# Mutating an antibody Fv against NifD

The target is nitrogen fixation protein NifD from Nitrospirota, possibly one domain of it: MKMIQAVIRTERFKTVEEALDKSGYSSLTTTMVMGRGHQKGLQVGSTHYTTLPKQMVWVVVEDDQVEKAVDIIATAAETGNIGDGKIFVLNVADVIRIRTRERGASAI

The starting antibody Fv is: VH: QVQLVQSGAEVKKPGSSVKVSCKASGGTLSDSAVSWVRQAPGQGLEWMGGIDFYYGIANYAQKFQGRVTITADESTSTAYMELSSLRSEDTAVYYCARPVFDLETLTYTNIWGQGTMVTVSS VL: DIQMTQSPSTLSASVGDRVTITCRASQSISKALAWYQQKPGKAPKLLIYKASSLASGVPSRFSGSGSGTEFTLTISSLQPDDFATYYCQQKYSDDYTFGGGTKVEIK

Structure prediction before any mutation:
Amino acid sequence: MKMIQAVIRTERFKTVEEALDKSGYSSLTTTMVMGRGHQKGLQVGSTHYTTLPKQMVWVVVEDDQVEKAVDIIATAAETGNIGDGKIFVLNVADVIRIRTRERGASAI
Amino acid sequence: QVQLVQSGAEVKKPGSSVKVSCKASGGTLSDSAVSWVRQAPGQGLEWMGGIDFYYGIANYAQKFQGRVTITADESTSTAYMELSSLRSEDTAVYYCARPVFDLETLTYTNIWGQGTMVTVSS
Amino acid sequence: DIQMTQSPSTLSASVGDRVTITCRASQSISKALAWYQQKPGKAPKLLIYKASSLASGVPSRFSGSGSGTEFTLTISSLQPDDFATYYCQQKYSDDYTFGGGTKVEIK
Repeated sequence: MKMIQAVIRTERFKTVEEALDKSGYSSLTTTMVMGRGHQKGLQVGSTHYTTLPKQMVWVVVEDDQVEKAVDIIATAAETGNIGDGKIFVLNVADVIRIRTRERGASAI
Repeated sequence: QVQLVQSGAEVKKPGSSVKVSCKASGGTLSDSAVSWVRQAPGQGLEWMGGIDFYYGIANYAQKFQGRVTITADESTSTAYMELSSLRSEDTAVYYCARPVFDLETLTYTNIWGQGTMVTVSS
Repeated sequence: DIQMTQSPSTLSASVGDRVTITCRASQSISKALAWYQQKPGKAPKLLIYKASSLASGVPSRFSGSGSGTEFTLTISSLQPDDFATYYCQQKYSDDYTFGGGTKVEIK
């Protein structure tokens, strides 16, 4: 099992969520984060922010689904400009559904 | 069915500026970006820069840094490209383009405006 | 700045031919390469993104391959609609440079 952890543009989240849902990856978790990439921040009036709000999305998938899920997220998140984000693929040792105590793939 | 409609052809004198507009028709640009590409007569494509609409962050090709300004007006779904200190070498067709994600096929493409001819002549 | 070199600059082919166009980057660009088709008087059209991914609505006779510094666009069976100029573009650096183009002409 792998966790796909994507840091994407906040404004692209809805499109990514829809693409994942259409593809059968409807179980996802999301949070806002602050990230710094090659853009080096944002000027708003007299204030310069060194980080930008980004959306973090993560989905746990089985190993044979990683490339499909990564492609869906990356394609849906892309604007073609600098700052589109990146995806981390992490090993997941186990998944445990709290209510049932199911473990592994059945608990995803 | 988003279309990009650009402003009309312009004839300019050397040393002046031109501002080309690119308006989304049948959709919005609020979650998107716009790129600007030019093509001199009989020549290849040349990337000038782009802008994301959400934060209004622009990026420019090194060749045009200091002469080009790319801006966006989300309320009108319009991007602008202004090129200053015009020279005869800036005579070209100027295109805008934007990304499009096709939810049905889960694939990417882009769409292009019709192009704006800018002629710089003495 | 990353220079993109296309070869050949002009290619003559017949309907039904397999056509291959090459694009070479001056440094590694991973898979950050796009292919475009352009017909005279028209805006370009995206064919391939990320070196090998087919853009929406593009016929499957078009394919792309490569990574690093060498990339190819292949048309498996040339159709009358495919006589056009083809451009590669790298999107790896902060300055998205195009190749010089390859004109595909009828033999």

The site spans target helix residues, including Arg12, Ala19, Lys22 and Thr75, a loop running through Glu78 to Ile82, and strand residues around Leu42. Heavy-chain CDR-H3 covers much of the helical surface, while CDR-H2 reaches the loop and strands. Numbering is sequential along each chain.

All structures and outcomes here are computed predictions, not laboratory measurements. Each design is compared with its parent, the best design so far.

## Heavy-chain Asn59 to Leu and Tyr108 to Phe

Do Asn59 to Leu and Tyr108 to Phe make a weaker or stronger partner for the target? Much weaker, the prediction says. In the parent, Asn59 rests against target Ile82 and Tyr108 against target Glu78. Both mutations remove polar groups, but the design has no reliable pose to show which loss matters.

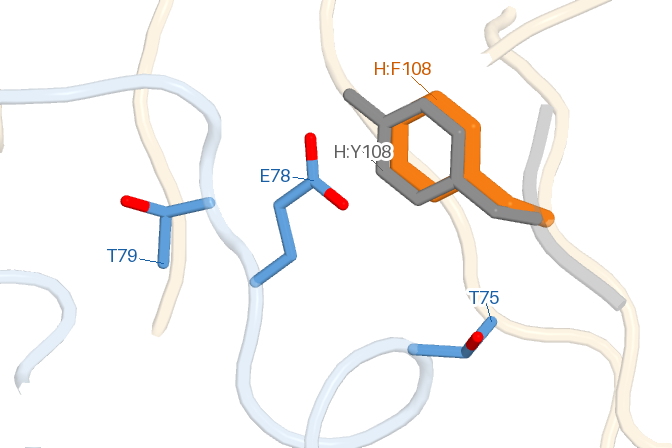
Heavy-chain Tyr108 to Phe, with the old side chain gray, the new one orange, and target Thr75, Glu78 and Thr79 blue. Dashes in these pictures mark polar contacts in a single prediction; a bond that most other predictions lack is treated as absent in the text.

## Heavy-chain Tyr55 to Val and Phe101 to Asn

How does the design with Tyr55 to Val and Phe101 to Asn stack up against the parent? Far behind in predicted binding. Tyr55 covers target Leu42 and Pro53, and Phe101 sits among target Thr15, Ala19, Thr75 and Ala76. The design cannot be placed confidently, probably because the smaller replacements give up nonpolar packing.

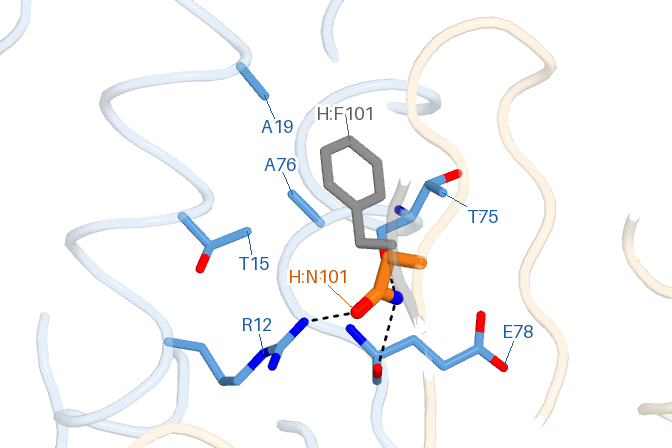
Heavy-chain Phe101 to Asn, near target Thr15, Ala19, Thr75 and Ala76.

## Heavy-chain Leu106 to Gln and light-chain Lys50 to Ala

What do Leu106 to Gln and Lys50 to Ala do to the interaction? They loosen it, as modelled, and leave the pose uncertain. Glutamine puts a polar amide where leucine meets target Ala19, and alanine cannot keep lysine's salt bridge to target Glu78. Either could be responsible.

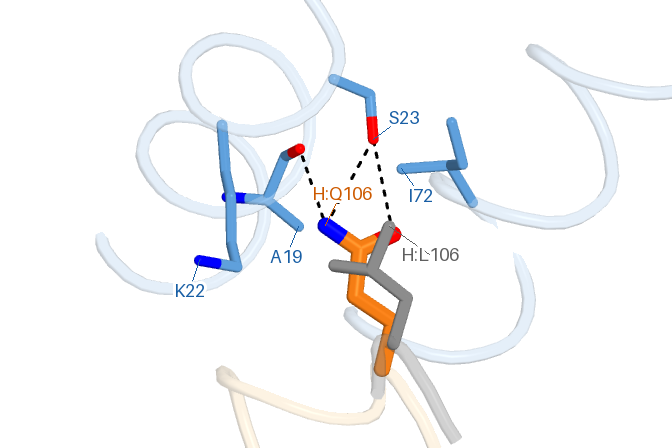
Heavy-chain Leu106 to Gln, near target Ala19, Lys22, Ser23 and Ile72.

## Heavy-chain Tyr54 to Arg and Leu103 to Ile

In what direction, if any, do Tyr54 to Arg and Leu103 to Ile move predicted binding? Upward, and this design becomes the parent. Arg54 lies against target Glu11 as tyrosine does, and Ile103 keeps leucine's contacts with target Glu18, Ala19 and Lys22.

Nearby, heavy-chain Asp52 gains a hydrogen bond to target Asn81 and no longer sits close to the like charge of target Glu11. Arginine's positive charge may suit this acidic neighborhood, though neither mutation is tested alone.

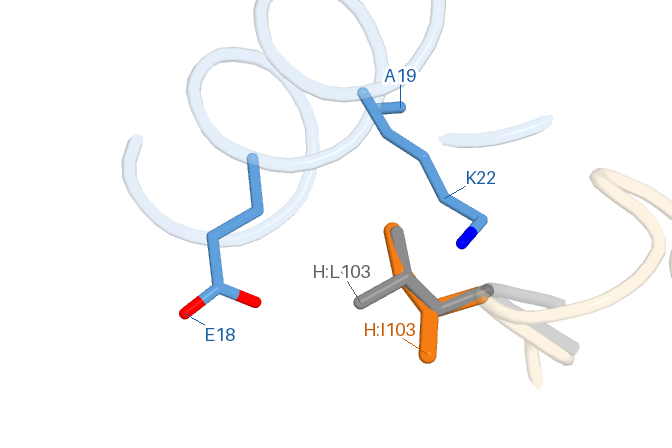
Heavy-chain Leu103 to Ile, near target Glu18, Ala19 and Lys22.

## Heavy-chain Ala33 to Phe and Asp52 to Trp

Do Ala33 to Phe and Asp52 to Trp leave the target bound more firmly? No, far less firmly by prediction, with no dependable pose. The parent's Ala33 grazes target Thr79 and Asn81, while Asp52 forms a salt bridge with target Arg9 and a hydrogen bond with target Asn81. Tryptophan removes the charge, and the bulky rings may not fit.

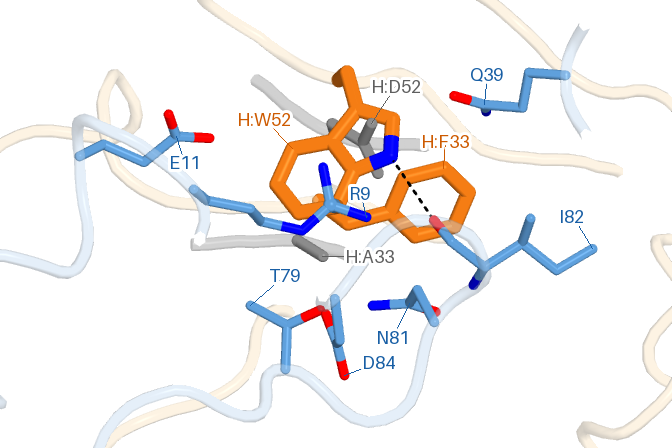
Heavy-chain Ala33 to Phe and Asp52 to Trp, near target Arg9, Thr79 and Asn81.

## Heavy-chain Gly50 to Leu

Is the Gly50 to Leu design a weaker or stronger partner? Stronger, as computed, so Leu50 is carried forward. Glycine hardly reaches target Asn81, whereas leucine packs against it, probably filling empty space.

Other contacts shift too. Heavy-chain Ala33 settles on target Thr79, and heavy-chain Tyr55 trades packing on target Pro53 for target Leu52. Heavy-chain Ile57 leaves that leucine and gains a backbone hydrogen bond to target Asn81, while light-chain Asp94 loses contact with target Ile82.

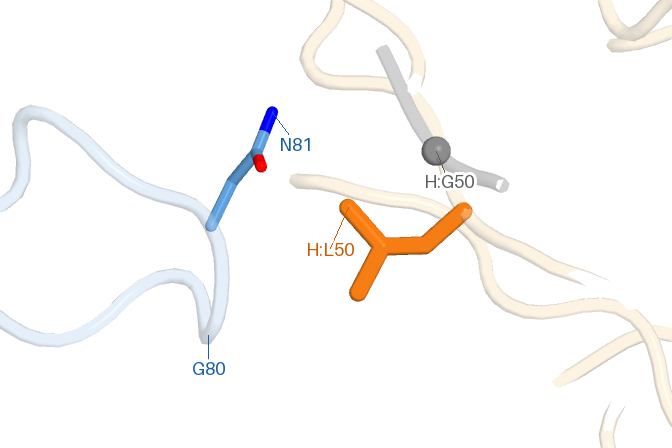
Heavy-chain Gly50 to Leu, near target Gly80 and Asn81.

## Heavy-chain Asp31 to Glu and Leu106 to Glu

Where do Asp31 to Glu and Leu106 to Glu put the design relative to its parent? Far behind on expected binding, with its pose unresolved. Asp31 touches target Glu11 and holds target Arg12 through a salt bridge and a backbone hydrogen bond, a geometry that a longer acid might upset. Leu106 meets target Ala19 and Ile72, where a charge is probably costly to bury.

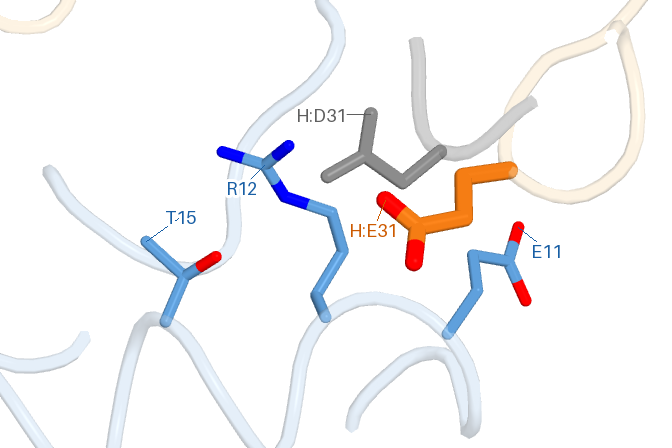
Heavy-chain Asp31 to Glu, near target Glu11, Arg12 and Thr15.

## Heavy-chain Phe101 to Leu and Leu106 to Lys

What happens to the interaction with Phe101 to Leu and Leu106 to Lys? It is predicted to loosen sharply, and no trustworthy pose emerges. Both parent residues cover the helical patch around target Ala19. Shrinking one and charging the other plausibly spoils that nonpolar cover.

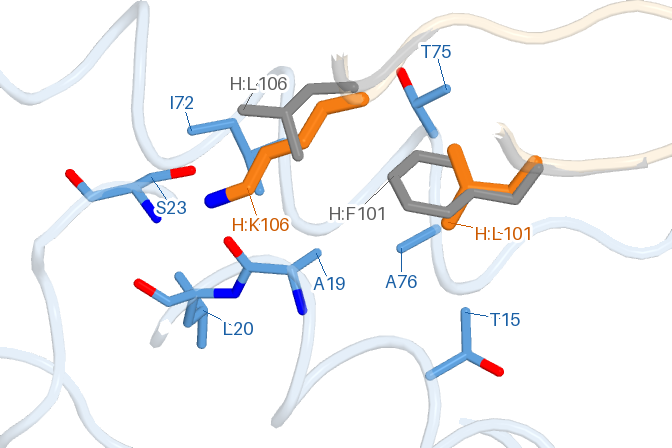
Heavy-chain Phe101 to Leu and Leu106 to Lys, laid onto the parent's pose near target Ala19, Ile72 and Thr75.

## Heavy-chain Ser32 to Gln and Leu106 to Ser

Which way, if any, do Ser32 to Gln and Leu106 to Ser shift modelled binding? Steeply downward, with no clear placement. Ser32 has no stable target contact, while Leu106 lies on target Ala19 and Ile72. Small, polar serine probably covers them poorly, although glutamine could also disturb CDR-H1.

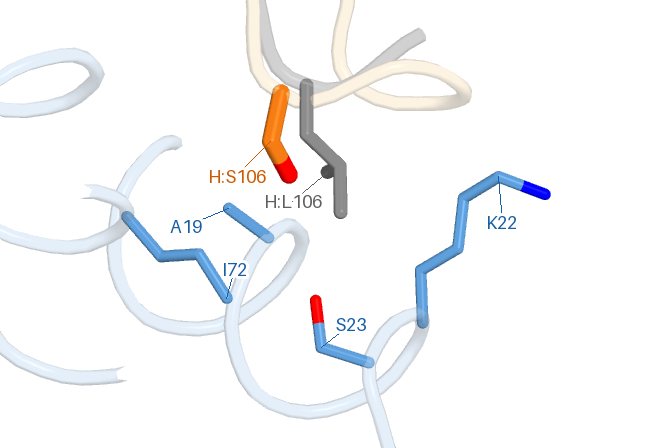
Heavy-chain Leu106 to Ser, laid onto the parent's pose near target Ala19 and Ile72.

## Heavy-chain Ala33 to Arg and Tyr55 to Asp

Is the target held more firmly with Ala33 to Arg and Tyr55 to Asp? No, the expected hold is much weaker and the pose uncertain. Ala33 fits against target Thr79, where arginine may be too large. Tyr55 covers target Leu42 and Leu52, hydrocarbon side chains that offer aspartate no polar partner.

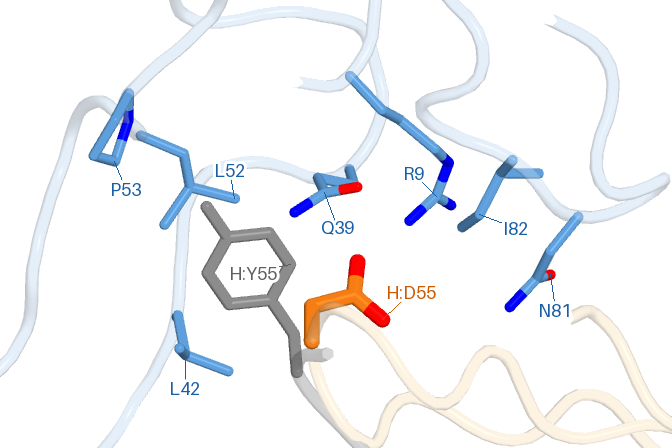
Heavy-chain Tyr55 to Asp, laid onto the parent's pose near target Leu42, Leu52 and Pro53.

## Heavy-chain Ser30 to Thr and Ser32 to Asn

Do Ser30 to Thr and Ser32 to Asn give a weaker or stronger partner? A far weaker one, by prediction. Thr30 only brushes target Glu11, as serine does. Asn32 skims target Arg12 and Thr79, where serine makes no lasting contact. These small differences do not explain the drop.

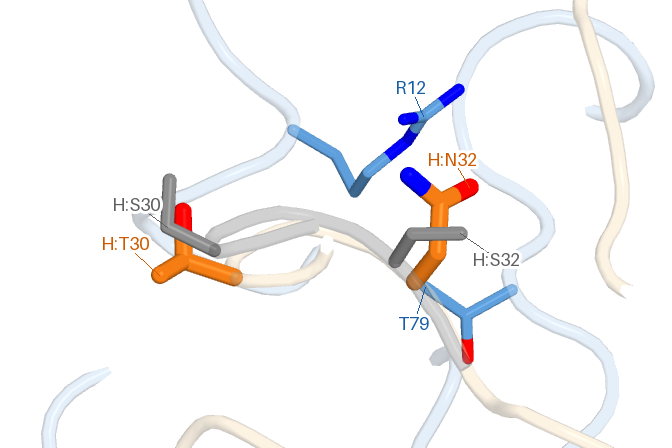
Heavy-chain Ser30 to Thr and Ser32 to Asn, with target Arg12 and Thr79.

## Heavy-chain Ile103 to Asp

How does Ile103 to Asp compare with the parent? It falls far behind in computed binding and lacks a convincing pose. Isoleucine lies across target Glu18, Ala19 and Lys22. Aspartate could in principle pair with the lysine, but lost nonpolar packing, perhaps with repulsion from the glutamate, seems to matter more.

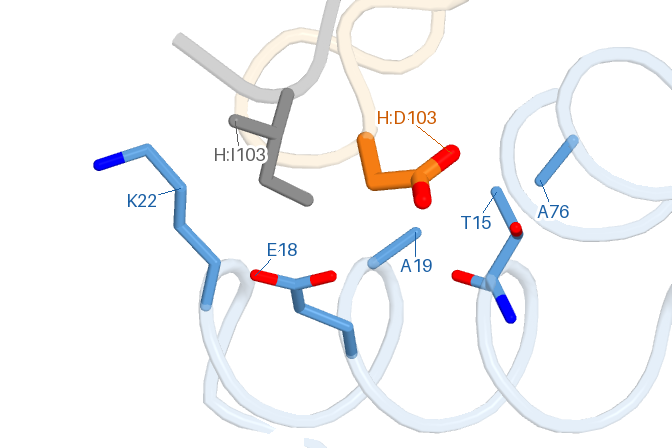
Heavy-chain Ile103 to Asp, laid onto the parent's pose near target Glu18, Ala19 and Lys22.

## Heavy-chain Ile103 to Thr

What does Ile103 to Thr do to the modelled interaction? It loosens it greatly, leaving the pose in doubt. Threonine is neutral and branched like isoleucine, but shorter and polar. This suggests that target Ala19 and the carbon stems of target Glu18 and Lys22 need hydrophobic bulk, and that avoiding charge is not enough.

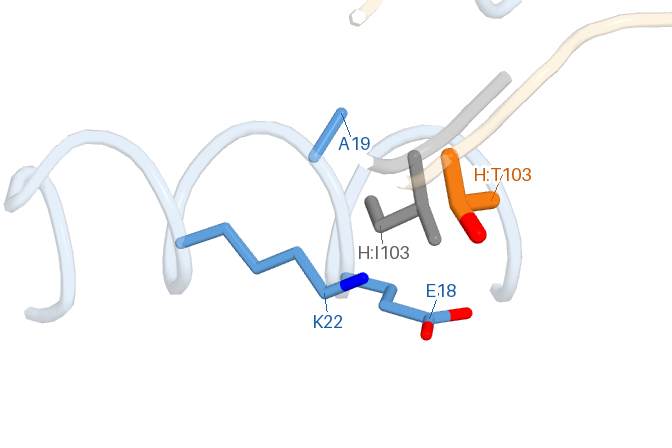
Heavy-chain Ile103 to Thr, near target Glu18, Ala19 and Lys22.

## Heavy-chain Asp52 to Glu and Phe101 to Trp

In what direction, if any, do Asp52 to Glu and Phe101 to Trp take predicted binding? Far downward, without a reliable pose. Both keep their chemical class but grow. Asp52's bonds to target Arg9 and Asn81, or Phe101's fit around target Ala19 and Ala76, may depend on exact size.

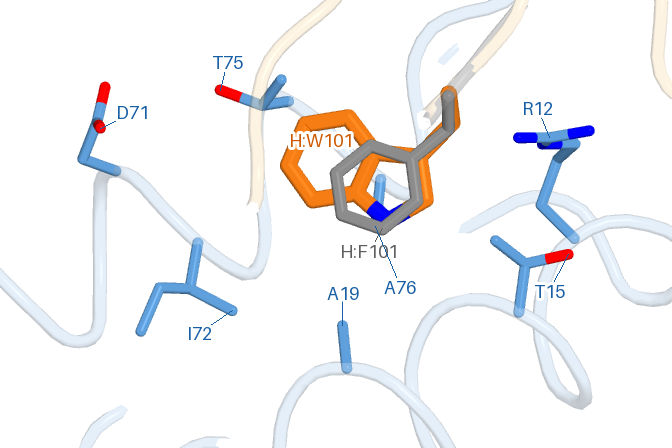
Heavy-chain Phe101 to Trp, laid onto the parent's pose near target Thr15, Ala19, Thr75 and Ala76.

## Heavy-chain Asp52 to Thr and Arg54 to Tyr

Do Asp52 to Thr and Arg54 to Tyr give a firmer grip than the parent's? No, the computed grip is far weaker and the placement unclear. Threonine cannot form Asp52's salt bridge with target Arg9, and restoring tyrosine removes the positive charge beside target Glu11. Poorer charge matching is a likely cause.

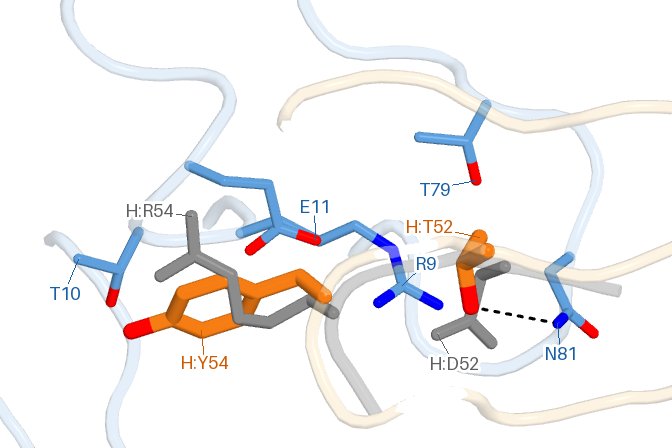
Heavy-chain Asp52 to Thr and Arg54 to Tyr, near target Arg9, Glu11 and Asn81.

## Heavy-chain Tyr108 to Leu and light-chain Asp94 to Trp

With Tyr108 to Leu and Asp94 to Trp, is the antibody a weaker or stronger partner? Stronger, the prediction indicates, and both mutations stay. The parent's Tyr108 only grazes target Thr75, whereas Leu108 packs against target Thr75 and Glu78. Asp94 has no persistent contact, but Trp94 rests on the nonpolar target Ile82. Either packing gain could account for the improvement.

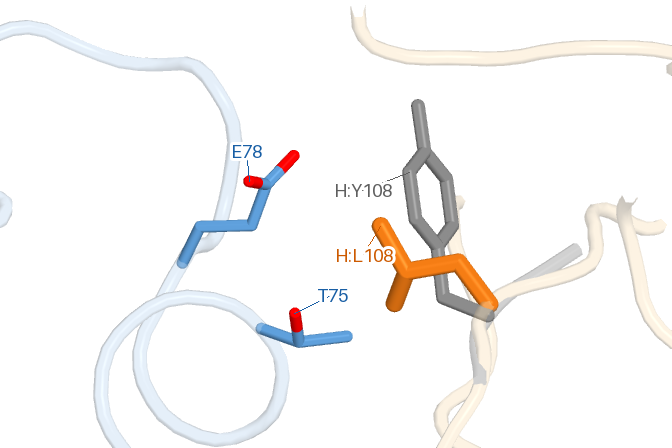
Heavy-chain Tyr108 to Leu, near target Thr75 and Glu78.

## What this target wants from a binder

The best design carries heavy-chain Gly50 to Leu, Tyr54 to Arg, Leu103 to Ile and Tyr108 to Leu, plus light-chain Asp94 to Trp. Its interface is confidently modelled, and its predicted binding is far better than the starting design's.

Its sequence is: VH: QVQLVQSGAEVKKPGSSVKVSCKASGGTLSDSAVSWVRQAPGQGLEWMGLIDFRYGIANYAQKFQGRVTITADESTSTAYMELSSLRSEDTAVYYCARPVFDIETLTLTNIWGQGTMVTVSS VL: DIQMTQSPSTLSASVGDRVTITCRASQSISKALAWYQQKPGKAPKLLIYKASSLASGVPSRFSGSGSGTEFTLTISSLQPDDFATYYCQQKYSWDYTFGGGTKVEIK

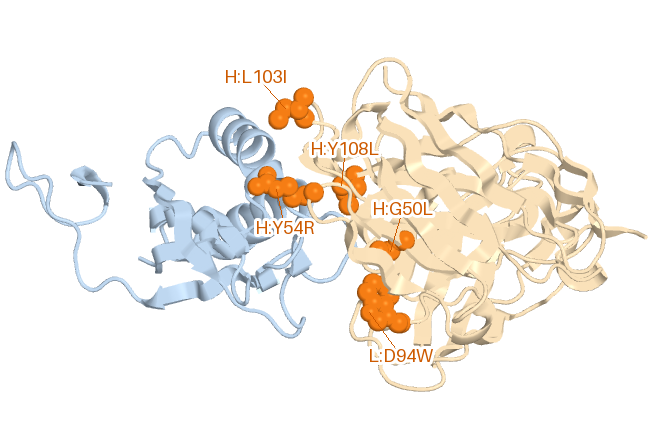
The whole final complex, with the target pale blue, the binder pale orange and side chains that differ from the start as orange spheres.

Over the target's helices, the predictions favor well-fitted hydrophobic side chains: heavy-chain Phe101, Ile103 and Leu106 around target Ala19, and heavy-chain Leu108 by target Thr75. Along the target loop, they favor a small heavy-chain Ala33 at Thr79, heavy-chain Leu50 at Asn81 and light-chain Trp94 at Ile82. Heavy-chain Tyr55 supplies aromatic cover for the target's strand leucines. Only Leu50's benefit is shown in isolation.

They also favor complementary charges, with heavy-chain Asp31, Asp52 and Arg54 facing target Arg12, Arg9 and Glu11 respectively, and light-chain Lys50 facing target Glu78.

The clearest thing to avoid is a small polar or acidic residue at heavy-chain position 103. Paired mutations also caution against polar residues at heavy-chain 106, bulk at 33, resizing 52 or 101, losing the ring at 55, and replacing the serines at 30 and 32.